The target is the phosphocarrier protein HPr from Planctomycetota.

Target sequence: MAKETVTCEVTVINEQGLHLRPADALVQLAQKFDADIELLHDGACCDAKSILDVMALGAGPGAQLVIQARGFDAKRAVDLLASAFQEGFDQVFSDNADGCDEVGTG

Starting nanobody, numbered sequentially along the chain: QVQLQESGGGVVGPGGSLRLACAFSGRTDGVRVAAWFRQTPGEERDFVAAISWDDGETSYGDFVEGRFTITRDNAKNTVNLQMNFLKPEDTADYYCAAVARGRGGKNYIYWGQGTQVTVSS

The two are predicted to dock like this:
């Protein structure tokens, strides 16, 4: 049987749409996963790991997108990306995602 | 339609610096973001840096590690990439790219022809 695709519907809540800052955050989060990840908007599909593809979507405020992912870590990728969409990419998601900014000395 | 032309590539030793420039011409009033990518033969293009045309926000690929700086000059329709502390692994063709709103309100991706950067020991 074909492997299932993990999907989630999300909304762009950023007042200026999916502009460079949120697009960059989206791409960096997507690149942390091995899964193939795509964004669908108005019938167009783009590679979520490509900053130019994401910027070319032209997703404005309130745009409805679908995240599609396939691969071993697809569920984790979709969950993290969906959470980031809900927060408007206001937080930097990194390998130190325990909520602390670890810069060496404290 | 937007046309992009890169310049400033060349040969430099490890630890050296180069400044790349990209000149935009044609219908430039719709440019939303400009970017630099690089490519070695047989590989996909890697993201280097991007800058928002309106507010100047920037983003960099992880391998840049603070060594490169992208800047824009909206009046001259140019974007520049200052490259410092160059390493042999930075050897690649560097491409300028832009996302611009075209006819019908759609966004289009435009690419330059590339400029070679070679970092040789």
């Amino acid at each position: 049987m074909a492997k299932e695709t993990v999907t989630c519907e999300v909304t762009v809540i950023n007042e200026q749409g999916l502009h460079l800052r949120p697009a960059d955050a989206l791409v960096q989060l997507a690149q942390k996963f091995d899964a193939d990840i795509e964004l669908l908007h108005d019938g167009a599909c783009c590679d979520a790991k490509s900053i130019l593809d994401v910027m070319a979507l032209g997703a404005g405020p309130g745009a409805q997108l679908v995240i599609q992912a396939r691969g071993f870590d697809a569920k984790r990728a979709v969950d993290l990306l969906a959470s980031a969409f809900q927060e408007g990419f206001d937080q930097v998601f990194s390998d130190n995602a325990d909520g602390c900014d670890e810069v060496g000395t404290g | 339609q937007v046309q992009l032309q890169e310049s400033g590539g060349g040969v430099v030793g490890p630890g050296g610096s180069l400044r790349l420039a990209c000149a935009f011409s044609g219908r430039t009033d719709g440019v939303r973001v400009a970017a630099w990518f690089r490519q070695t033969p047989g590989e996909e293009r890697d993201f280097v840096a991007a800058i928002s045309w309106d507010d100047g926000e920037t983003s960099y690929g992880d391998f840049v590690e603070g060594r490169f700086t992208i800047t824009r000059d909206n009046a001259k329709n140019t974007v520049n990439l200052q490259m410092n502390f160059l390493k042999p692994e930075d050897t690649a063709d560097y491409y300028c790219a832009a996302v611009a709103r075209g006819r019908g309100g759609k966004n289009y991706i435009y690419w330059g022809q590339g400029t070679q950067v070679t970092v040789s020991s």

All structures and binding outcomes here are computed predictions, not experimental measurements.

## Mutant 1

The starting design, as the current lead, receives I51V and S59K in CDR2. Binder I51 only grazes target L20, while S59 rests against target D24 and hydrogen-bonds to it.

The mutant is predicted to bind much more weakly, and no reliable bound structure emerges. Lysine could complement an aspartate's charge, but it may be too long to replace serine's close hydrogen bond. Neither edit is tested separately.

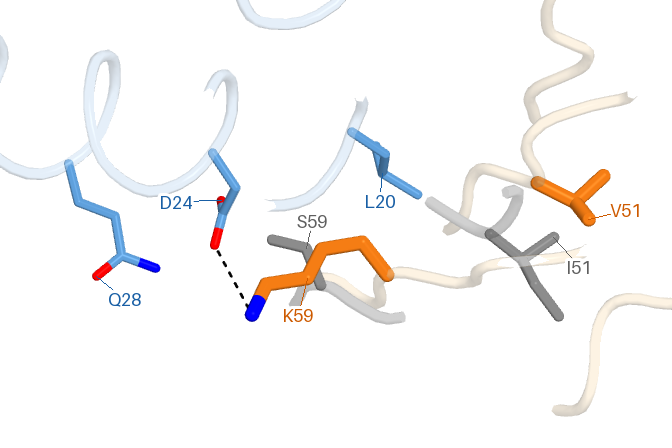
S59K and I51V near target L20, D24 and Q28, with old side chains in gray, new ones in orange and target residues in blue. Each close-up shows one of several predicted models, with close polar atoms joined by dashes; only those that persist from model to model count as bonds in the text.

## Mutant 2

S52G removes a small CDR2 side chain that lies against target L20.

Predicted binding is essentially unchanged, so the current lead stays. Glycine keeps only a faint contact with L20, which suggests that the serine's packing contributes little.

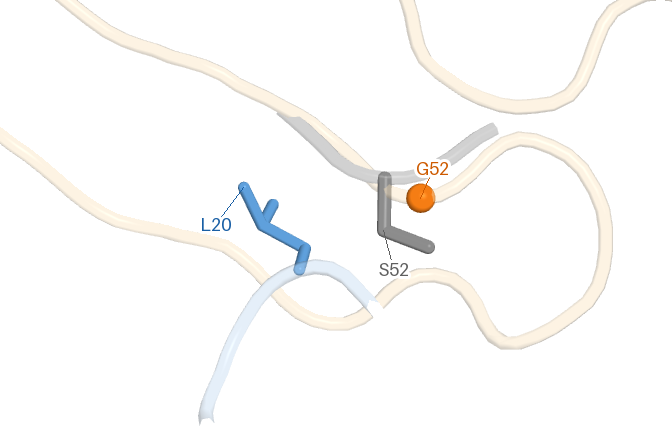
S52G beside target L20.

## Mutant 3

S59Y in CDR2 and I109Y in CDR3 introduce two aromatic rings. S59 hydrogen-bonds to target D24, and I109 covers target L52 and A56 on a helix.

This pair is predicted to bind far more weakly and cannot be placed on the target with confidence. Either ring could crowd a site that accommodates the smaller residue.

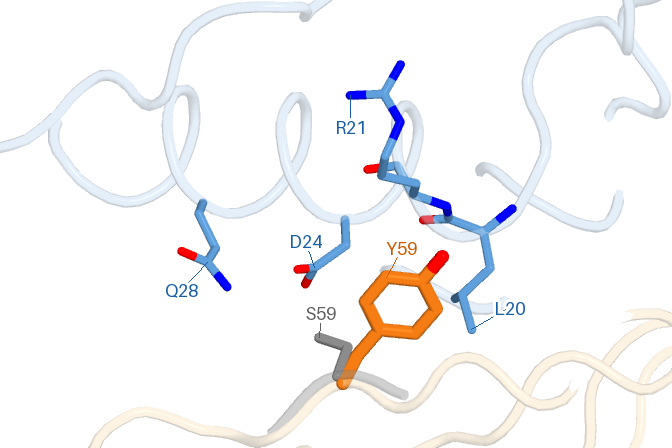
S59Y overlaid on the current lead's pose, near target L20, R21, D24 and Q28.

## Mutant 4

V33L lengthens a CDR1 residue that touches target L20 and M55, while S59Y again replaces the partner of target D24.

Much weaker binding is predicted, with no dependable model of the complex. Tyrosine at 59 is shared with mutant 3 and is a reasonable suspect, although V33L may also contribute.

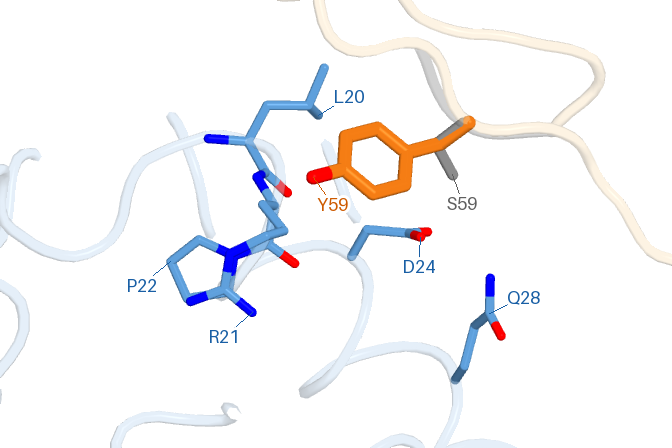
S59Y superimposed on the current lead's pose, with target L20, R21, P22, D24 and Q28.

## Mutant 5

V33G and A35P both fall in CDR1. V33 meets target L20 and M55, and A35 lightly brushes target L52.

The mutant is predicted to bind far more weakly, and its position on the target is uncertain. Glycine removes a nonpolar side chain and proline restricts the backbone, so lost packing and local distortion are both plausible.

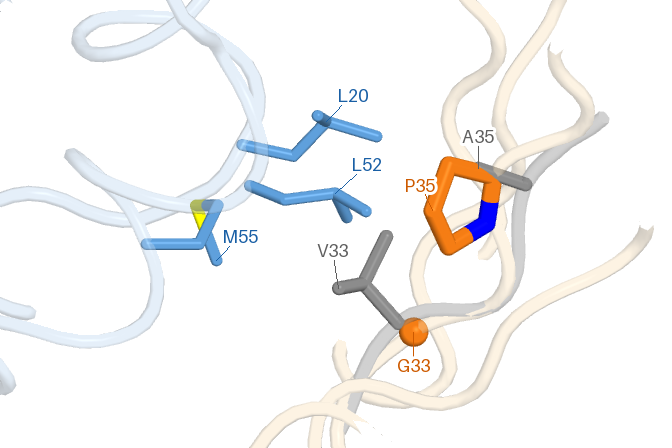
V33G and A35P laid onto the current lead's pose, beside target L20, L52 and M55.

## Mutant 6

V31I and R32K in CDR1 accompany R103A and N107Y in CDR3. Of the old residues, only N107 makes a steady contact, with target A56.

The combination is predicted to bind more tightly and becomes the current lead. Y107 covers A56 and extends to target G58 in the adjoining loop, while the other three positions still lack stable contacts. Alanine and glycine leave room for a flat ring to approach the backbone, making N107Y the likeliest contributor, though it is not isolated here.

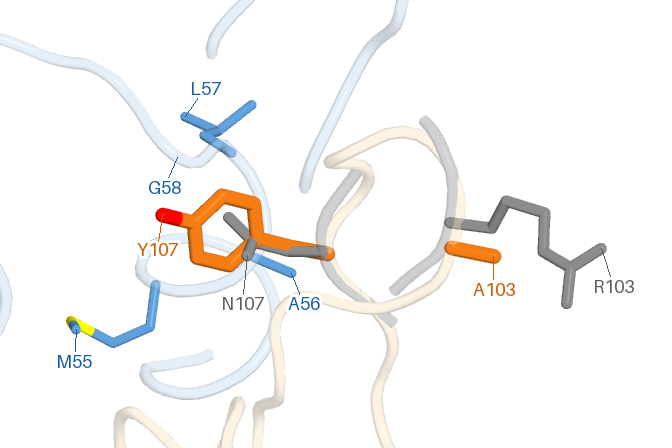
N107Y and R103A with target M55, A56, L57 and G58.

## Mutant 7

K32R restores the original arginine in CDR1, replacing a lysine that has no lasting contact with the target.

With this single edit, the nanobody is predicted to bind more tightly, and it is carried forward as the current lead. R32 now lies against target M55. Arginine's broad, flat guanidinium group may suit the methionine better than lysine's narrow tip. The gain in mutant 6 therefore probably comes despite R32K.

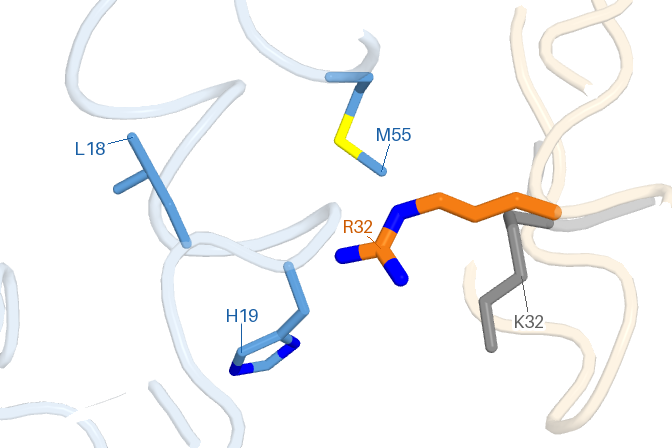
K32R near target L18, H19 and M55.

## Mutant 8

A50V and D55T alter CDR2. Binder A50 touches target L20, whereas binder D55 has no consistent partner.

Tighter binding is predicted, and both edits enter the current lead. V50 still meets L20, and T55 makes no steady contact. Binder S59 loses its packing against target D24 but keeps the hydrogen bond. Valine may fill the space beside the leucine more fully, although removing the charge at binder position 55 could also matter.

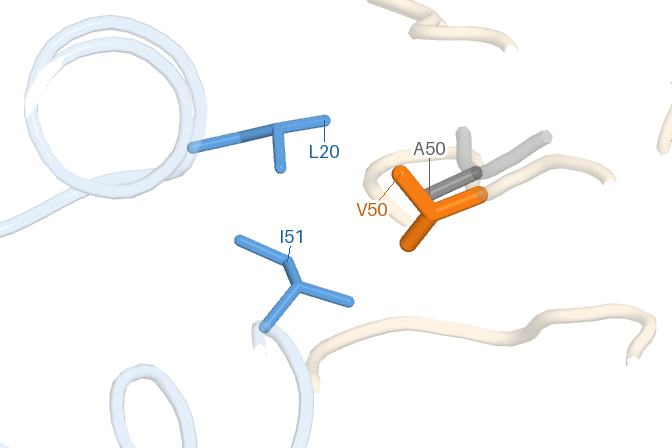
A50V beside target L20 and I51.

## Mutant 9

R32L, V50W, E57V and Y107R span all three CDRs. In the current lead, R32 contacts target M55 and also hydrogen-bonds to the backbone of target L18. V50 meets target L20, E57 skims target H19, L20 and R21, and Y107 covers target A56 and G58.

The mutant is predicted to bind much more weakly and has no trustworthy bound pose. Leucine cannot supply arginine's hydrogen bond, tryptophan may overfill position 50, and the ring at 107 is gone. These effects cannot be separated.

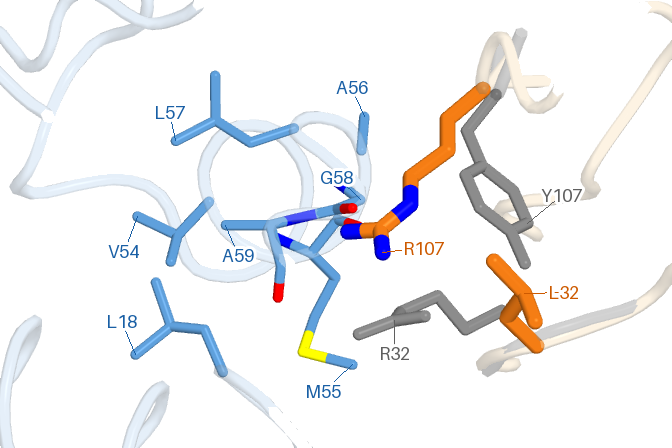
Y107R and R32L overlaid on the current lead's pose, with target L18 and V54 through A59.

## Mutant 10

R32K in CDR1 and S59T in CDR2 are both conservative edits. R32 engages target M55 and the L18 backbone, and S59 hydrogen-bonds to target D24.

Together they give a nanobody predicted to bind more weakly. T59 keeps the bond to D24 and adds packing, while K32 touches M55 but lacks the bond to L18. That loss is the likelier cause and agrees with mutant 7: positive charge alone does not seem to replace arginine.

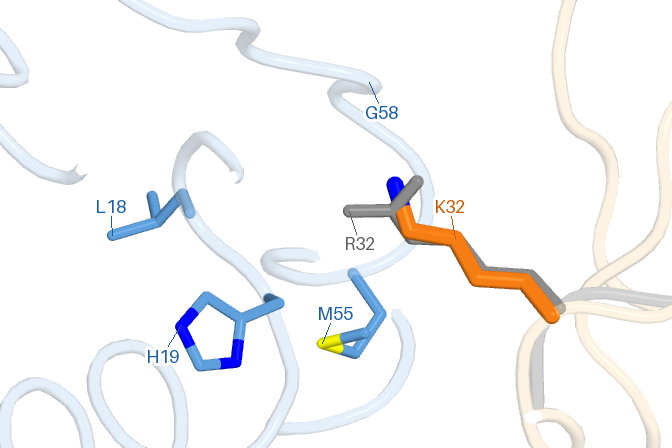
R32K with target L18, H19, M55 and G58.

## Mutant 11

V50R, I51L and E57G in CDR2 join I109L in CDR3. V50 sits against target L20, which binder I51 only brushes, and E57 grazes target H19 through R21. I109 now contacts target L52 and D53.

Predicted binding is far weaker, and the new contacts cannot be assigned reliably. A long, charged arginine beside the nonpolar L20 is a plausible problem, but any of the other edits could add to it.

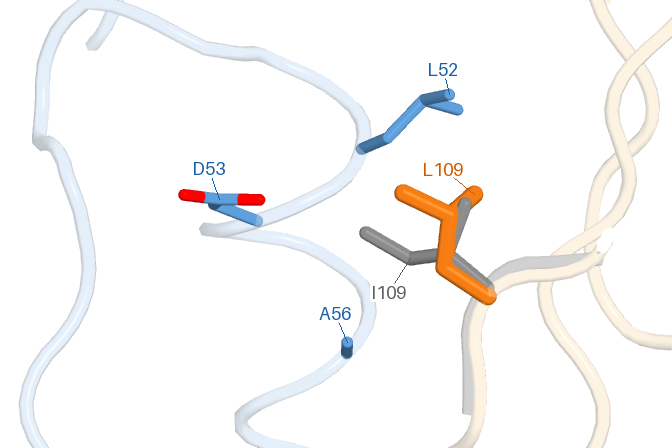
I109L superimposed on the current lead's pose, beside target L52, D53 and A56.

## Mutant 12

R32F replaces the CDR1 arginine that reaches target L18 and M55. Y107N returns the CDR3 residue over target A56 and G58 to asparagine.

This mutant is predicted to bind much more weakly. F32 retains M55 but cannot hydrogen-bond to L18. N107 touches A56 and bonds to its backbone, yet misses G58, and binder V99 loses contact with target M55. The new hydrogen bond apparently cannot offset these losses.

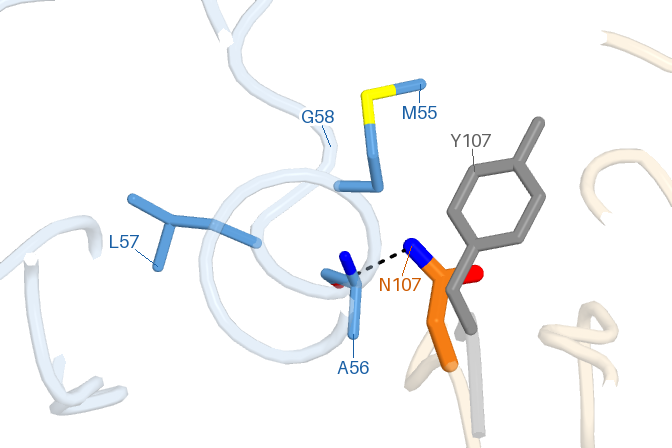
Y107N near target M55, A56, L57 and G58.

## Mutant 13

V50A and T58E change two CDR2 residues near target L20. V50 rests against that leucine, and T58 scarcely reaches it.

The pair is predicted to bind more weakly. Both positions keep similar contacts, while binder E57 gains a hydrogen bond to target H19 and S59 regains packing against target D24. These contacts do not explain the decline. A preference for valine's extra bulk would fit mutant 8, but the added negative charge is another candidate.

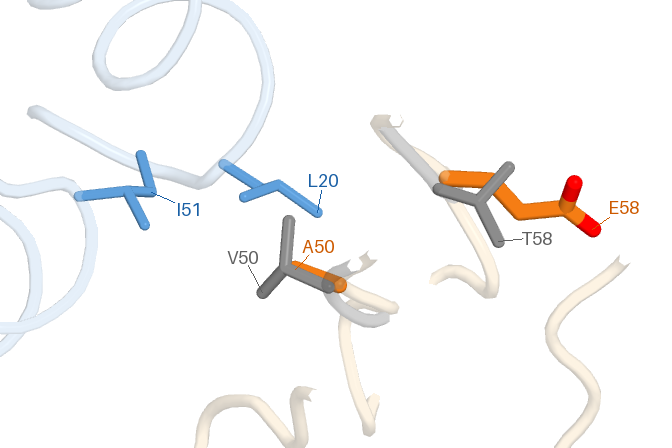
V50A and T58E with target L20 and I51.

## Mutant 14

The edits are R32Y in CDR1, S52L in CDR2, and Y107D and I109Q in CDR3. On the target, R32 contacts L18 and M55, S52 meets L20, Y107 covers A56 and G58, and I109 touches L52 and D53.

Far weaker binding is predicted, without a credible arrangement of the two proteins. Aspartate and glutamine probably suit the largely nonpolar patch poorly, and losing the arginine may compound the mismatch.

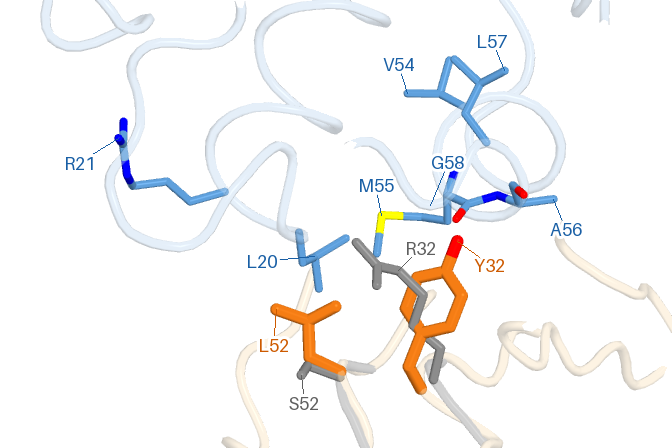
R32Y and S52L laid onto the current lead's pose, near target L20, R21 and V54 through G58.

## Mutant 15

S52E puts an acid in CDR2 where serine touches target L20. Y107N removes the CDR3 ring from target A56 and G58.

The resulting nanobody is predicted to bind more weakly. E52 and N107 keep contact with L20 and A56, respectively, and each hydrogen-bonds to its partner's backbone. However, the G58 contact disappears, and binder R32 loses both target L18 and M55. The added bonds seem to be worth less than the interactions given up.

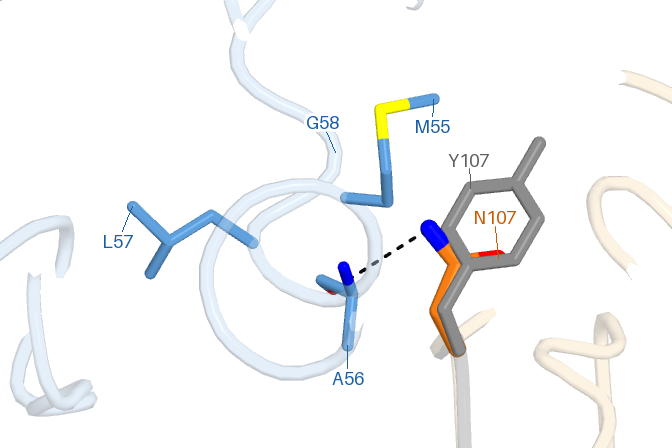
Y107N alongside target M55 through G58.

## Mutant 16

Y107F removes only the hydroxyl from the CDR3 ring lying over target A56 and G58.

The mutant is predicted to bind about as tightly as the current lead, which is retained. F107 covers the same two residues. This isolated edit suggests that the ring supplies the useful contact and the hydroxyl is dispensable.

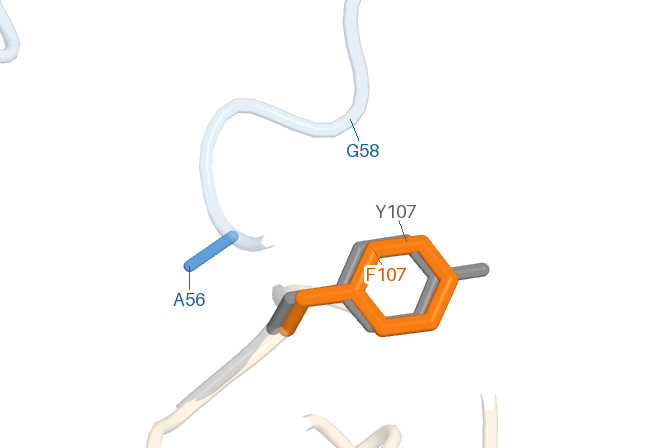
Y107F beside target A56 and G58.

## Mutant 17

S52I enlarges the CDR2 residue next to target L20. V99T adds polarity in CDR3, where valine nestles among target L52, M55 and A56.

Binding is predicted to be much weaker, and the bound geometry is unresolved. Threonine resembles valine in shape but would bring a hydroxyl into nonpolar surroundings, while the branched isoleucine might crowd L20. Either could be responsible.

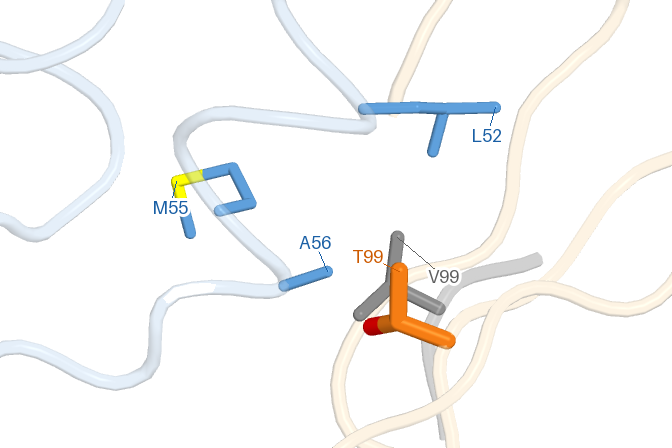
V99T with target L52, M55 and A56.

## Mutant 18

S52G trims the CDR2 serine beside target L20, and Y107I replaces the CDR3 ring over target A56 and G58 with a branched side chain.

This combination is predicted to bind far more weakly. G52 hardly reaches L20, I107 contacts only A56, and binder R32 loses its hydrogen bond to target L18. Because S52G alone is neutral in the starting design, suspicion falls on Y107I, although the background differs. Being nonpolar does not appear sufficient at 107.

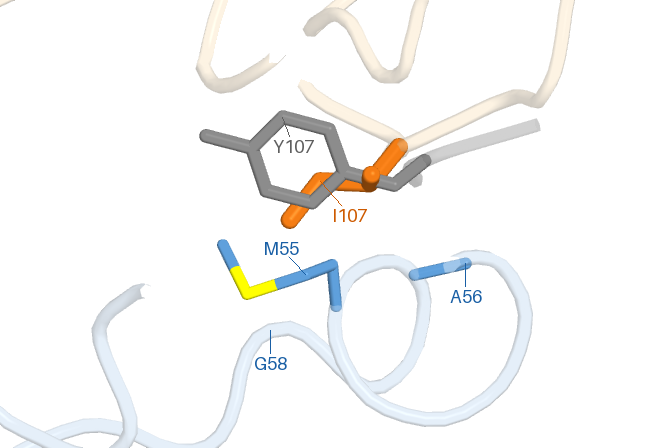
Y107I near target M55, A56 and G58.

## Mutant 19

V33M in CDR1 is combined with S52M and T58F in CDR2 and Y107I in CDR3. In the current lead, V33 touches target M55, S52 meets target L20, T58 grazes that leucine, and Y107 spans target A56 and G58.

The mutant is predicted to bind much more weakly. M33 and F58 preserve their predecessors' contacts, and M52 reaches both L20 and M55. I107 again misses G58, while binder R32 disengages from target L18 and M55. The resemblance to mutant 18 suggests that the ring may help seat R32, though both mutants also change position 52.

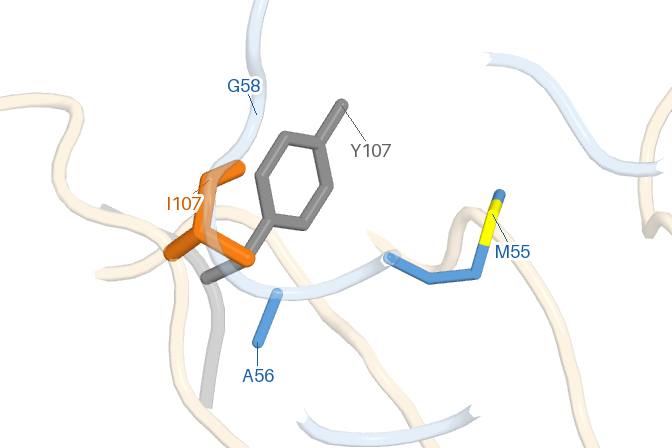
Y107I shown with target M55, A56 and G58.

## What the predictions favor

The best design overall is mutant 8, which carries V31I, A50V, D55T, R103A and N107Y relative to the start. It is predicted to bind much more tightly than the starting nanobody, and its interface is modelled with confidence.

Final sequence: QVQLQESGGGVVGPGGSLRLACAFSGRTDGIRVAAWFRQTPGEERDFVAVISWDTGETSYGDFVEGRFTITRDNAKNTVNLQMNFLKPEDTADYYCAAVARGAGGKYYIYWGQGTQVTVSS

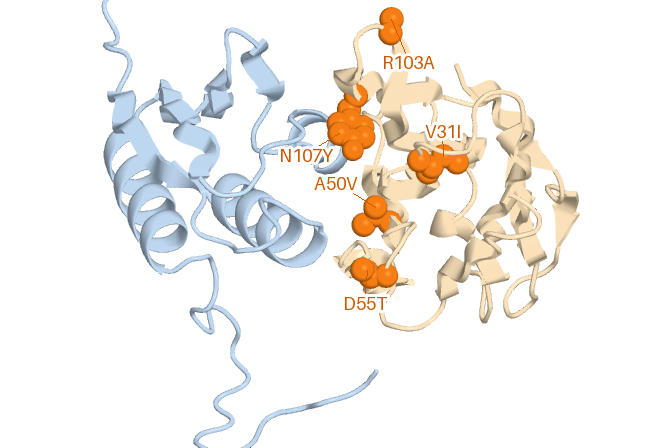
The whole final complex, with the target in pale blue, the binder in pale orange and side chains that differ from the start as orange spheres.

The predictions favor nonpolar coverage of the target's helical surface. Binder V50 meets target L20, V33 meets target M55, V99 sits among target L52, M55 and A56, and I109 contacts target L52 and D53. The framework participates too, with F37 and W111 against target L52 and F47 against target I51, although these positions are never varied.

The clearest preferences are arginine at binder position 32, reaching target M55 and the L18 backbone, and tyrosine or phenylalanine at 107, covering target A56 and G58. Evidence from combined edits also points to valine at 50, a small residue at 52, and a short hydrogen-bond donor at 59 facing target D24.

The predictions disfavor replacing R32 or the ring at 107. More tentatively, they argue against large side chains at binder positions 50, 52 and 59 and polar ones at 99 and 109. Extra hydrogen bonds do not improve predicted binding in the mutants that give up the arginine and ring contacts.